Reshaping a nanobody against a fungal Rav1 domain protein

The nanobody covers a surface of helices and adjoining loops, where aromatic and aliphatic side chains lie among polar and charged ones. This surface belongs to a RAVE complex protein Rav1 C-terminal domain-containing protein from Fungi incertae sedis. All structures here are predictions, and each outcome comes from comparing computed interfaces, with nothing measured.

Target sequence: MERKSIRDQLIQSIGFCPKDAIGWLYAARGFYKLKQFHMVIECVAPALRNERTKREGQHLLAFSLLNTSQPEAAAGAFFKSIGYGNDTDWQPLVELLMDNPKLKLT

Starting nanobody: QLQLVESGGGLVQAGGSMRLSCAASGSISDDQMGWHRQAPGKQRELVAAISNGGTNYDDSVKGRFTISRDNTKNTVYLQMNSLKVEDTAVYYCARYEVEGYTRKRYWGQGTQVTVSS

A model of the two together, with the target as the first chain:
Amino acid sequence: MERKSIRDQLIQSIGFCPKDAIGWLYAARGFYKLKQFHMVIECVAPALRNERTKREGQHLLAFSLLNTSQPEAAAGAFFKSIGYGNDTDWQPLVELLMDNPKLKLT
Amino acid sequence: QLQLVESGGGLVQAGGSMRLSCAASGSISDDQMGWHRQAPGKQRELVAAISNGGTNYDDSVKGRFTISRDNTKNTVYLQMNSLKVEDTAVYYCARYEVEGYTRKRYWGQGTQVTVSS
Repeated sequence: MERKSIRDQLIQSIGFCPKDAIGWLYAARGFYKLKQFHMVIECVAPALRNERTKREGQHLLAFSLLNTSQPEAAAGAFFKSIGYGNDTDWQPLVELLMDNPKLKLT
Repeated sequence: QLQLVESGGGLVQAGGSMRLSCAASGSISDDQMGWHRQAPGKQRELVAAISNGGTNYDDSVKGRFTISRDNTKNTVYLQMNSLKVEDTAVYYCARYEVEGYTRKRYWGQGTQVTVSS
């Protein structure tokens, strides 16, 4: 009924709020391992804004969107991920487009 | 092993309703589940998907179709209302089992839905 902030949800789940991009990346990584893909999507943004963390952050985001039934957003996220150097992400992107033939990049 | 069994298809008049079921042989609570359809001479297309993160629908079925699931029965449903002749297709249940960045995809055998005018 009430919406909780991302910070509140993190404190409830892991007992603290990350302070920097690396901390947010580790939180997103942890949620991904728990298959809590919605939480990855909610908390990965700080990692996307930092050069040290954006490659893995974008990779986590793309797969989390794929795993939460958001194929249009996932395709865009995979395209960005490849641009950041996750070259193996072209394979899941191609499979996604084959499964969703109406879906176009751009 | 992991099996998906669709049921509920058949013949229905335009404007009618039908509910498809897909029973899985194991737990689906952590998985993305979905329905795709393939009309004669066309490519298979996503109809609806459900996961812990929410639901997604193809624009052509929004407001008419509802995907849901019952994790205690390991079953996903597609409620189809206001059916149109263009909804005629074989409907396939899909399950994605995720381990890290590896996704294994399982398809059912399909169930025919035929909408007559």

Numbering runs sequentially along each chain, without an antibody scheme. The binder starts with contacts from its three variable loops, CDR1, CDR2 and CDR3. Each mutant is built on and compared with the current lead, initially this design.

What happens when the binder takes p.Ile50Tyr in CDR2 and p.Gly100Ile in CDR3? The pair is predicted to be strongly deleterious. Binder Ile50 grazes target Ser69, and binder Gly100 makes a backbone hydrogen bond to target Tyr32, but the mutant cannot be placed reliably. Branched isoleucine may restrict a turn that glycine allows, or the bulky tyrosine may disturb CDR2.

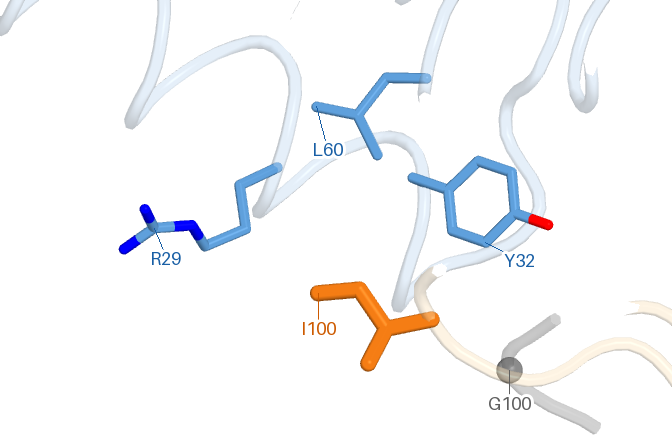
Binder p.Gly100Ile near target Arg29, Tyr32 and Leu60, with the old residue gray, the new one orange and target residues blue. These views use one predicted model apiece and draw its polar contacts as dashes; the text goes by what most predictions agree on, which may be fewer bonds.

How does the binder fare with p.Asp58Glu in CDR2 and p.Arg103Gly in CDR3? It is predicted to bind far worse. In the current lead, Asp58 forms a salt bridge with target Lys102, while binder Arg103 rests on target Leu66 and hydrogen-bonds to target Asn67. No dependable complex emerges afterward. Glutamate keeps the charge, so removing the arginine side chain seems the likelier cause.

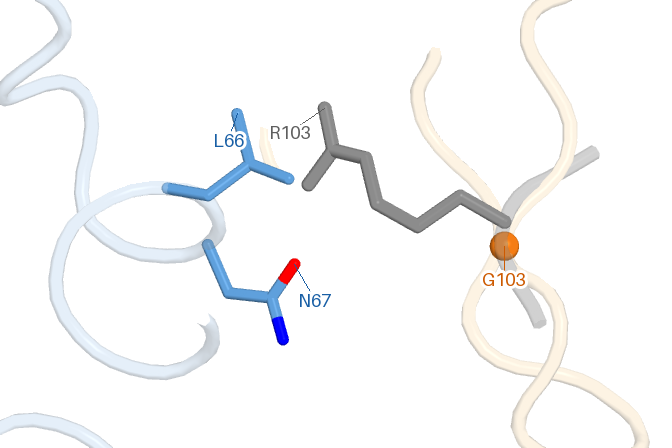
Binder p.Arg103Gly, overlaid on the earlier pose, beside target Leu66 and Asn67.

What follows from p.Gln32Ser in CDR1 with p.Asn56Tyr in CDR2? Predicted binding is much worse. Binder Gln32 hydrogen-bonds to target Ser69, and binder Asn56 lies against target Ser69 and Pro71; their replacements have no trustworthy placement. Serine may fall short of this target loop, and tyrosine may crowd it.

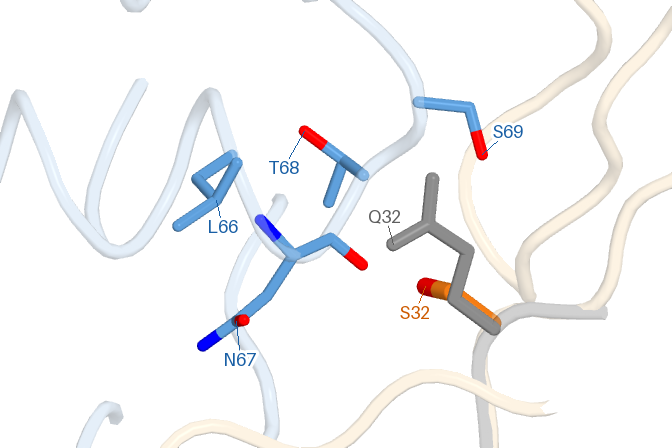
Binder p.Gln32Ser, overlaid on the earlier pose, near target Leu66 through Ser69.

What do p.Val98Met and p.Tyr101Phe do in CDR3? They are predicted to be about neutral and are not kept. Binder Met98 preserves valine's backbone hydrogen bond to target Lys35 and its contact with target Asn67, adding target Phe63. Binder Phe101, like tyrosine, nestles against target Tyr32, His59, Leu60 and Phe63. This largely hydrophobic patch appears to need the ring more than its hydroxyl.

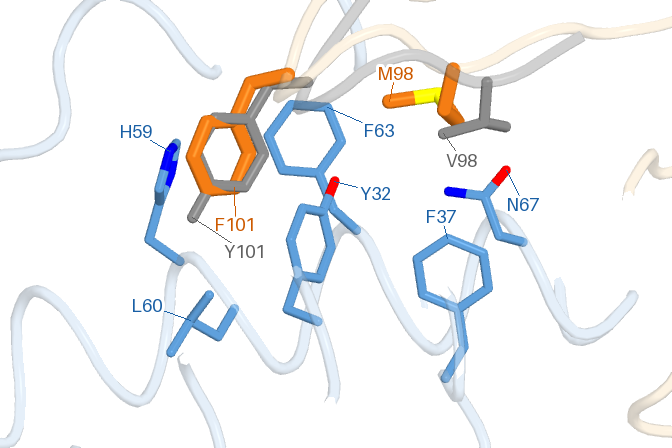
Binder p.Val98Met and p.Tyr101Phe among target Tyr32, His59, Leu60, Phe63 and Asn67.

How does CDR2 respond to p.Ala49Gly and p.Gly53Tyr? The mutations are predicted to be beneficial, and both enter the current lead. Binder position 49 only brushes target Ser69 either way. Binder Gly53 scarcely reaches target Thr68, whereas Tyr53 lies against target Thr68 and His38 and hydrogen-bonds to the histidine. Covering unused surface plausibly explains the gain, though neither mutation is tested alone.

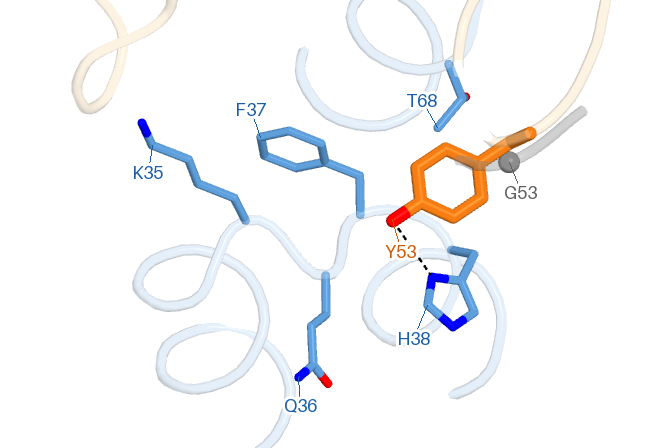
Binder p.Gly53Tyr beside target Phe37, His38 and Thr68.

What is the effect of p.Tyr96Lys and p.Val98Thr in CDR3? This mutant is predicted to bind much worse. Binder Tyr96, initially hydrogen-bonded to target Asp99, now only skims it, as does lysine. Binder Thr98 gains a hydrogen bond to target Asn67 but loses the backbone bond to target Lys35. Elsewhere, binder Ser51 leaves target Thr68, and binder Tyr53 trades its bond to target His38 for contact with target Phe37. These changes suggest a shifted fit that the new polar contact cannot repay.

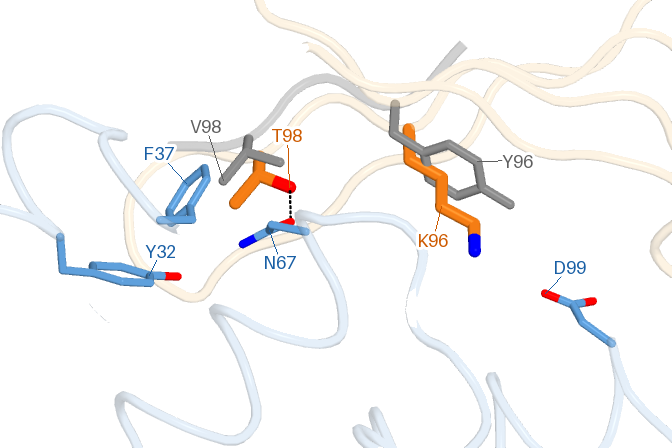
Binder p.Tyr96Lys and p.Val98Thr with target Tyr32, Phe37, Asn67 and Asp99.

Where do p.Ser51Gly in CDR2 and p.Tyr101Arg in CDR3 leave the design? They are predicted to be severely deleterious. Binder Ser51 touches target Thr68 and binder Tyr101 covers the hydrophobic patch, but the mutant's position is uncertain. Arginine probably suits that patch poorly because burying a charge is costly, and glycine may also loosen CDR2.

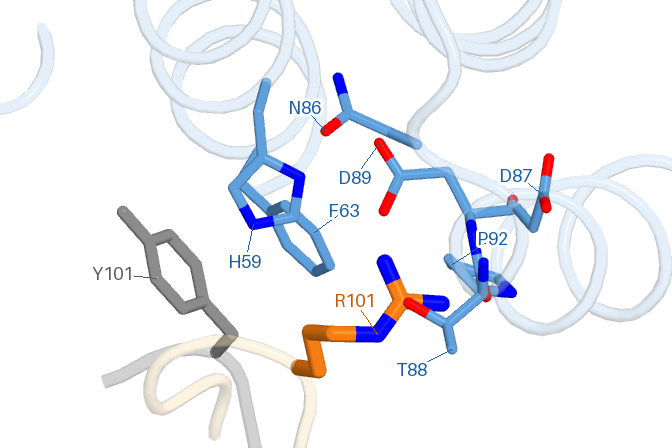
Binder p.Tyr101Arg, overlaid on the earlier pose, near target His59, Phe63, Asp87 and Asp89.

What about p.Ser51Asn in CDR2 with p.Arg103Met in CDR3? Binding is predicted to be far worse. No credible arrangement replaces the contacts of binder Ser51 with target Thr68, or of binder Arg103 with target Leu66 and Asn67. Methionine can mimic arginine's nonpolar stem but lacks its hydrogen-bond donors, which may matter alongside the change at 51.

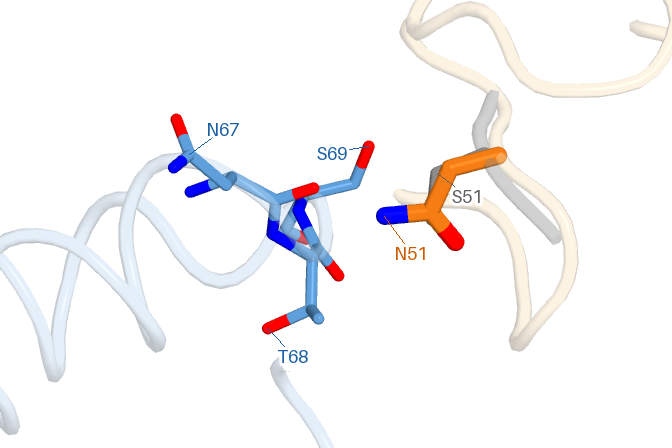
Binder p.Ser51Asn, overlaid on the earlier pose, beside target Asn67, Thr68 and Ser69.

How do p.Val98Thr and p.Tyr101Gln work together in CDR3? The prediction is a strongly deleterious effect. Binder Val98 meets target Lys35 and Asn67, and binder Tyr101 meets the patch around target Phe63; the new contacts cannot be assigned. Glutamine offers no broad nonpolar face, a plausible cost, although Thr98 also appears in an earlier poor mutant.

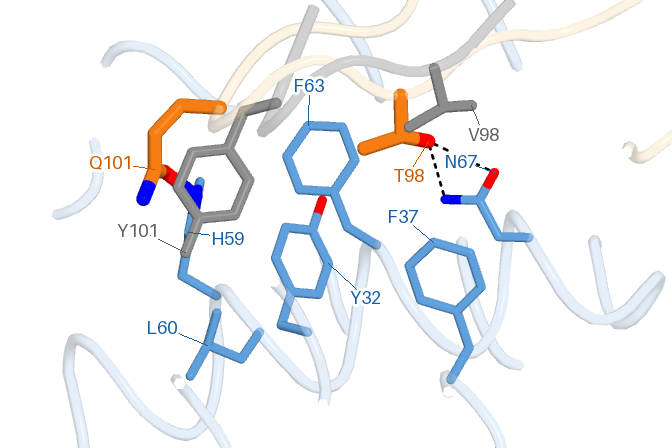
Binder p.Val98Thr and p.Tyr101Gln among target Tyr32, Leu60, Phe63 and Asn67.

What if CDR2 and CDR3 each receive a histidine, through p.Tyr53His and p.Tyr101His? The mutant is predicted to bind far worse. The binder's tyrosines engage target His38 and Thr68 and the hydrophobic patch, respectively, while the histidines yield no reliable complex. A smaller, more polar ring may be inadequate at either site or both.

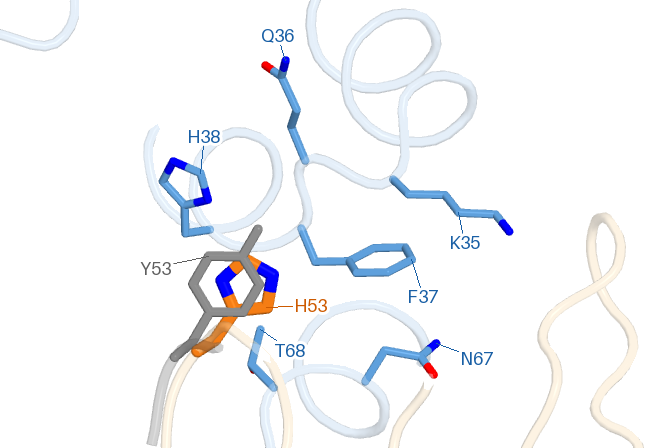
Binder p.Tyr53His near target Phe37, His38 and Thr68.

What comes of combining p.Gln32Ser in CDR1 with p.Ser51Asn in CDR2? Together they are predicted to be highly deleterious. In the current lead, Gln32 hydrogen-bonds to target Ser69 and the backbone of target Leu66, while binder Ser51 adjoins target Thr68. The mutant's docking is unresolved. Lost reach at 32 is a reasonable guess, but both mutations have accompanied large losses before.

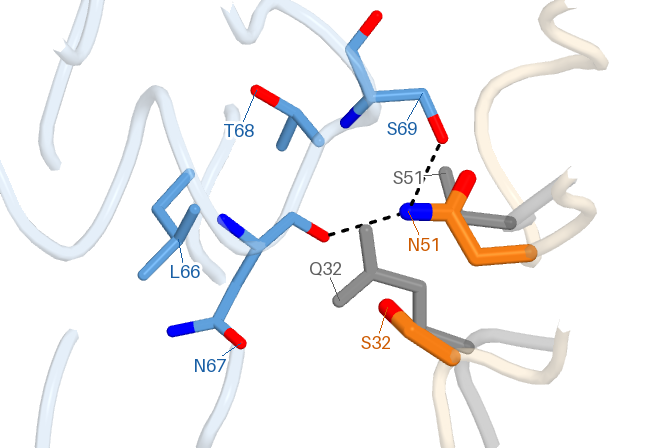
Binder p.Gln32Ser and p.Ser51Asn along target Leu66 through Ser69.

How do p.Gln32Thr in CDR1 and p.Tyr101Ile in CDR3 compare? Predicted binding is much worse than the current lead's. The mutant has no convincing placement, so neither the bonds to target Leu66 and Ser69 nor the patch contacts can be followed. Threonine is shorter than glutamine, and isoleucine is hydrophobic without being flat, so shape may count as well as polarity.

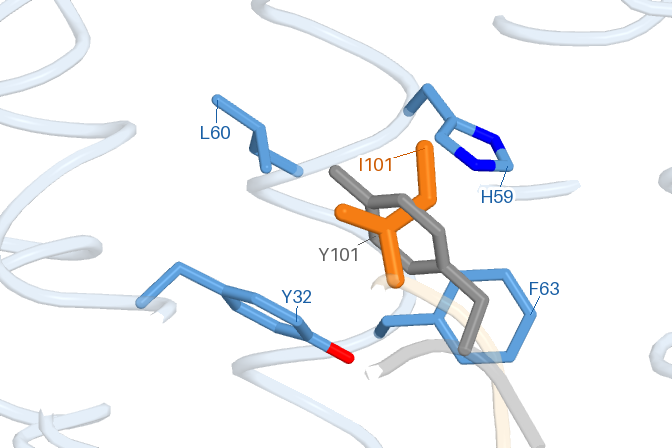
Binder p.Tyr101Ile with target Tyr32, His59, Leu60 and Phe63.

What results from p.Tyr101Arg and p.Arg103Gln in CDR3? They are predicted to be strongly deleterious. The loop keeps its net charge but gives up the ring on the hydrophobic patch and the arginine on target Leu66 and Asn67, and no clear binding mode remains. Preserving overall charge apparently cannot replace local fit.

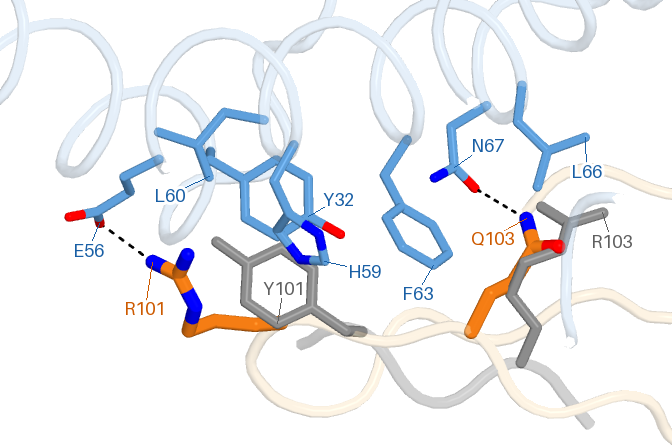
Binder p.Tyr101Arg and p.Arg103Gln near target Glu56, Phe63, Leu66 and Asn67.

What changes with p.Tyr53Phe in CDR2 and p.Arg105Lys in CDR3? The mutant is predicted to bind worse. Binder Phe53 still contacts target His38 and Thr68 but loses the hydrogen bond to the histidine, while binder Lys105 retains arginine's salt bridge to target Asp99. In the binder framework, Leu46 meets target Asn100 and Arg37 approaches the likewise positive target Lys102. The missing bond or this repulsion could contribute.

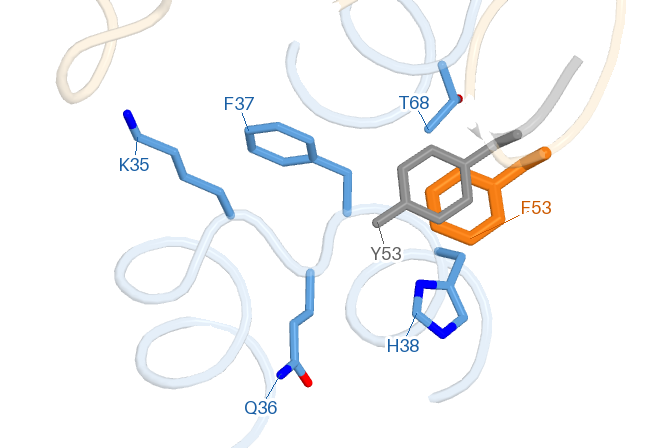
Binder p.Tyr53Phe beside target Phe37, His38 and Thr68.

How does CDR3 take p.Tyr96Arg and p.Tyr101Met? The pair is predicted to be severely deleterious. Binder Tyr96 has only a glancing contact with target Asp99, whereas binder Tyr101 sits on the hydrophobic patch; the mutant cannot be positioned with confidence. Flexible methionine may replace a rigid ring poorly, but a positive charge at 96 also accompanied an earlier large loss.

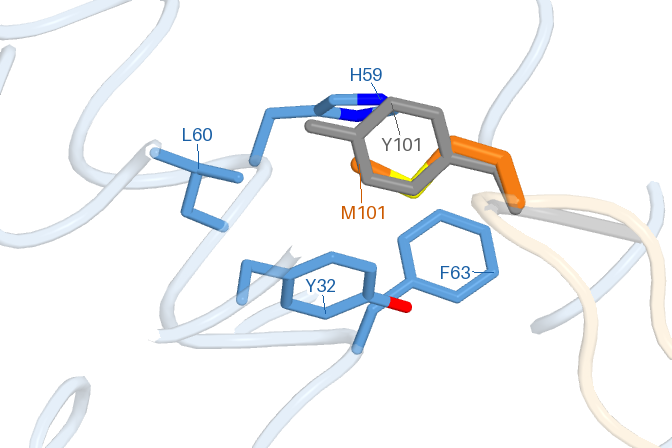
Binder p.Tyr101Met with target Tyr32, His59, Leu60 and Phe63.

What do p.Ser51Gln and p.Gly54Gln do in CDR2? The mutant is predicted to bind far better and becomes the current lead. Binder Gln51 keeps serine's contact with target Thr68, adds target Phe37 and hydrogen-bonds to the backbone of target Lys35. Binder Gly54 hardly meets target Ser69, while Gln54 settles against target His38, which binder Tyr53 now releases. Farther away, binder Glu45 gains a salt bridge to target Lys102, binder Asn56 reaches target Gln70, and binder Leu46 exchanges a backbone bond with target Asp99 for contact with target Pro71. Glutamine's length and polar tip seem to suit this surface, though the two mutations' shares cannot be separated.

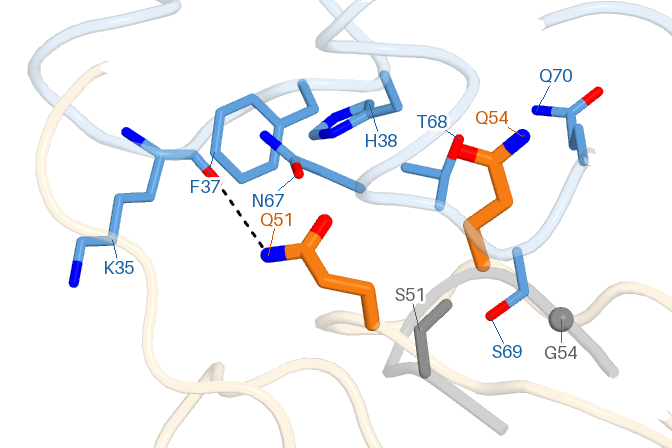
Binder p.Ser51Gln and p.Gly54Gln among target Lys35, Phe37, His38 and Thr68.

What follows from p.Gln54His in CDR2 and p.Gly100Lys in CDR3? They are predicted to be deleterious. Binder residue 54 moves from target His38 to target Thr68 and Gln70, while binder Lys100 keeps the backbone bond to target Tyr32. Binder Leu46 returns from target Pro71 to Asp99, and the backbone of binder Ile50 bonds to target Ser69. However, binder Gln51 loses its bond to target Lys35 and binder Glu45 its bridge to target Lys102, which may outweigh those gains.

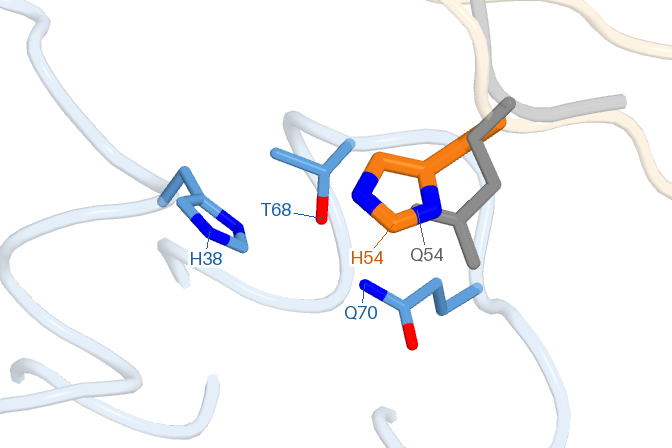
Binder p.Gln54His near target His38, Thr68 and Gln70, with the old binder overlaid on the new pose.

How do p.Gln54Arg and p.Gly100Asp fare at the same sites? This mutant is also predicted to bind worse. Binder Arg54 contacts target Gln70 instead of His38, and binder Asp100 retains the backbone bond to target Tyr32. Binder Gln51 again loses its bond, binder Leu46 shifts as before, and binder Glu45 swaps its salt bridge for contact with target Pro101. Similar losses with opposite charges at 100 suggest that replacing Gln54, or giving up glycine's flexibility, matters more than that charge.

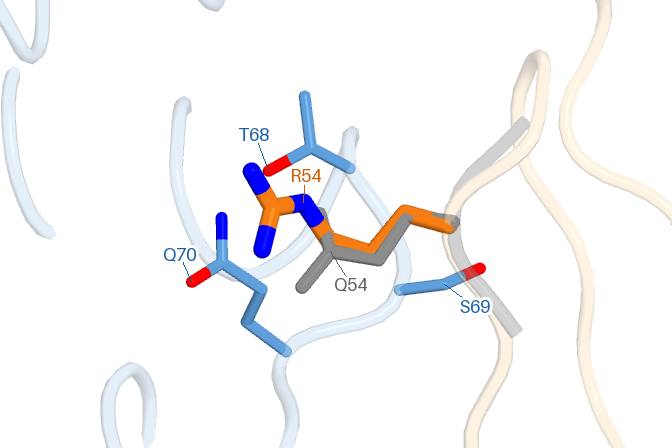
Binder p.Gln54Arg near target Thr68, Ser69 and Gln70, with the old binder overlaid on the new pose.

The best design overall carries p.Ala49Gly, p.Ser51Gln, p.Gly53Tyr and p.Gly54Gln. It is predicted to bind far better than the starting nanobody, with a confidently modelled interface.

Final sequence: QLQLVESGGGLVQAGGSMRLSCAASGSISDDQMGWHRQAPGKQRELVAGIQNYQTNYDDSVKGRFTISRDNTKNTVYLQMNSLKVEDTAVYYCARYEVEGYTRKRYWGQGTQVTVSS

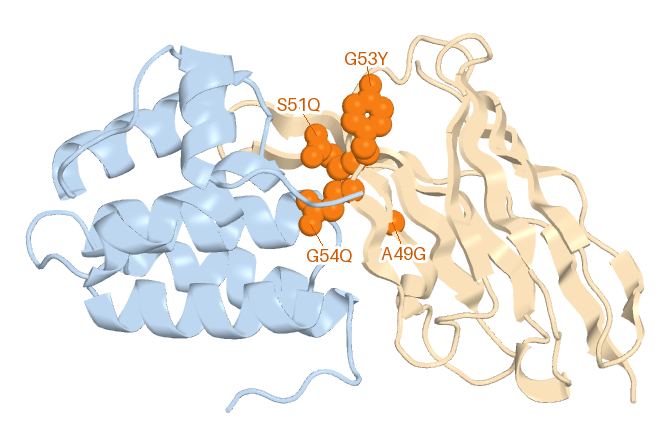
The whole final complex, with the target pale blue, the binder pale orange and side chains that differ from the start as orange spheres.

The predictions favor a binder whose CDR3 lays tyrosine or phenylalanine at 101 against target Tyr32, His59, Leu60 and Phe63. Around that ring, binder Val98 and Gly100 supply backbone hydrogen bonds, and binder Arg103 offers a long stem and polar tip to target Leu66 and Asn67. Complementary charges pair binder Arg105 with target Asp99, and binder Glu45 and Asp58 with target Lys102.

In the other loops, the predictions favor amide side chains: binder Gln32 toward target Leu66 and Ser69, Gln51 toward target Lys35 and Phe37, Gln54 on target His38, and Asn56 along target Thr68 through Gln70. Binder Tyr53 stays, though it is no longer a main contact. The predictions disfavor mutants that shorten binder residue 32, replace Arg103, Gly100 or Gln54, put a positive charge at 96, or place histidine or a nonaromatic residue at 101. Because every mutant changes a pair of residues, each single-position preference remains an inference.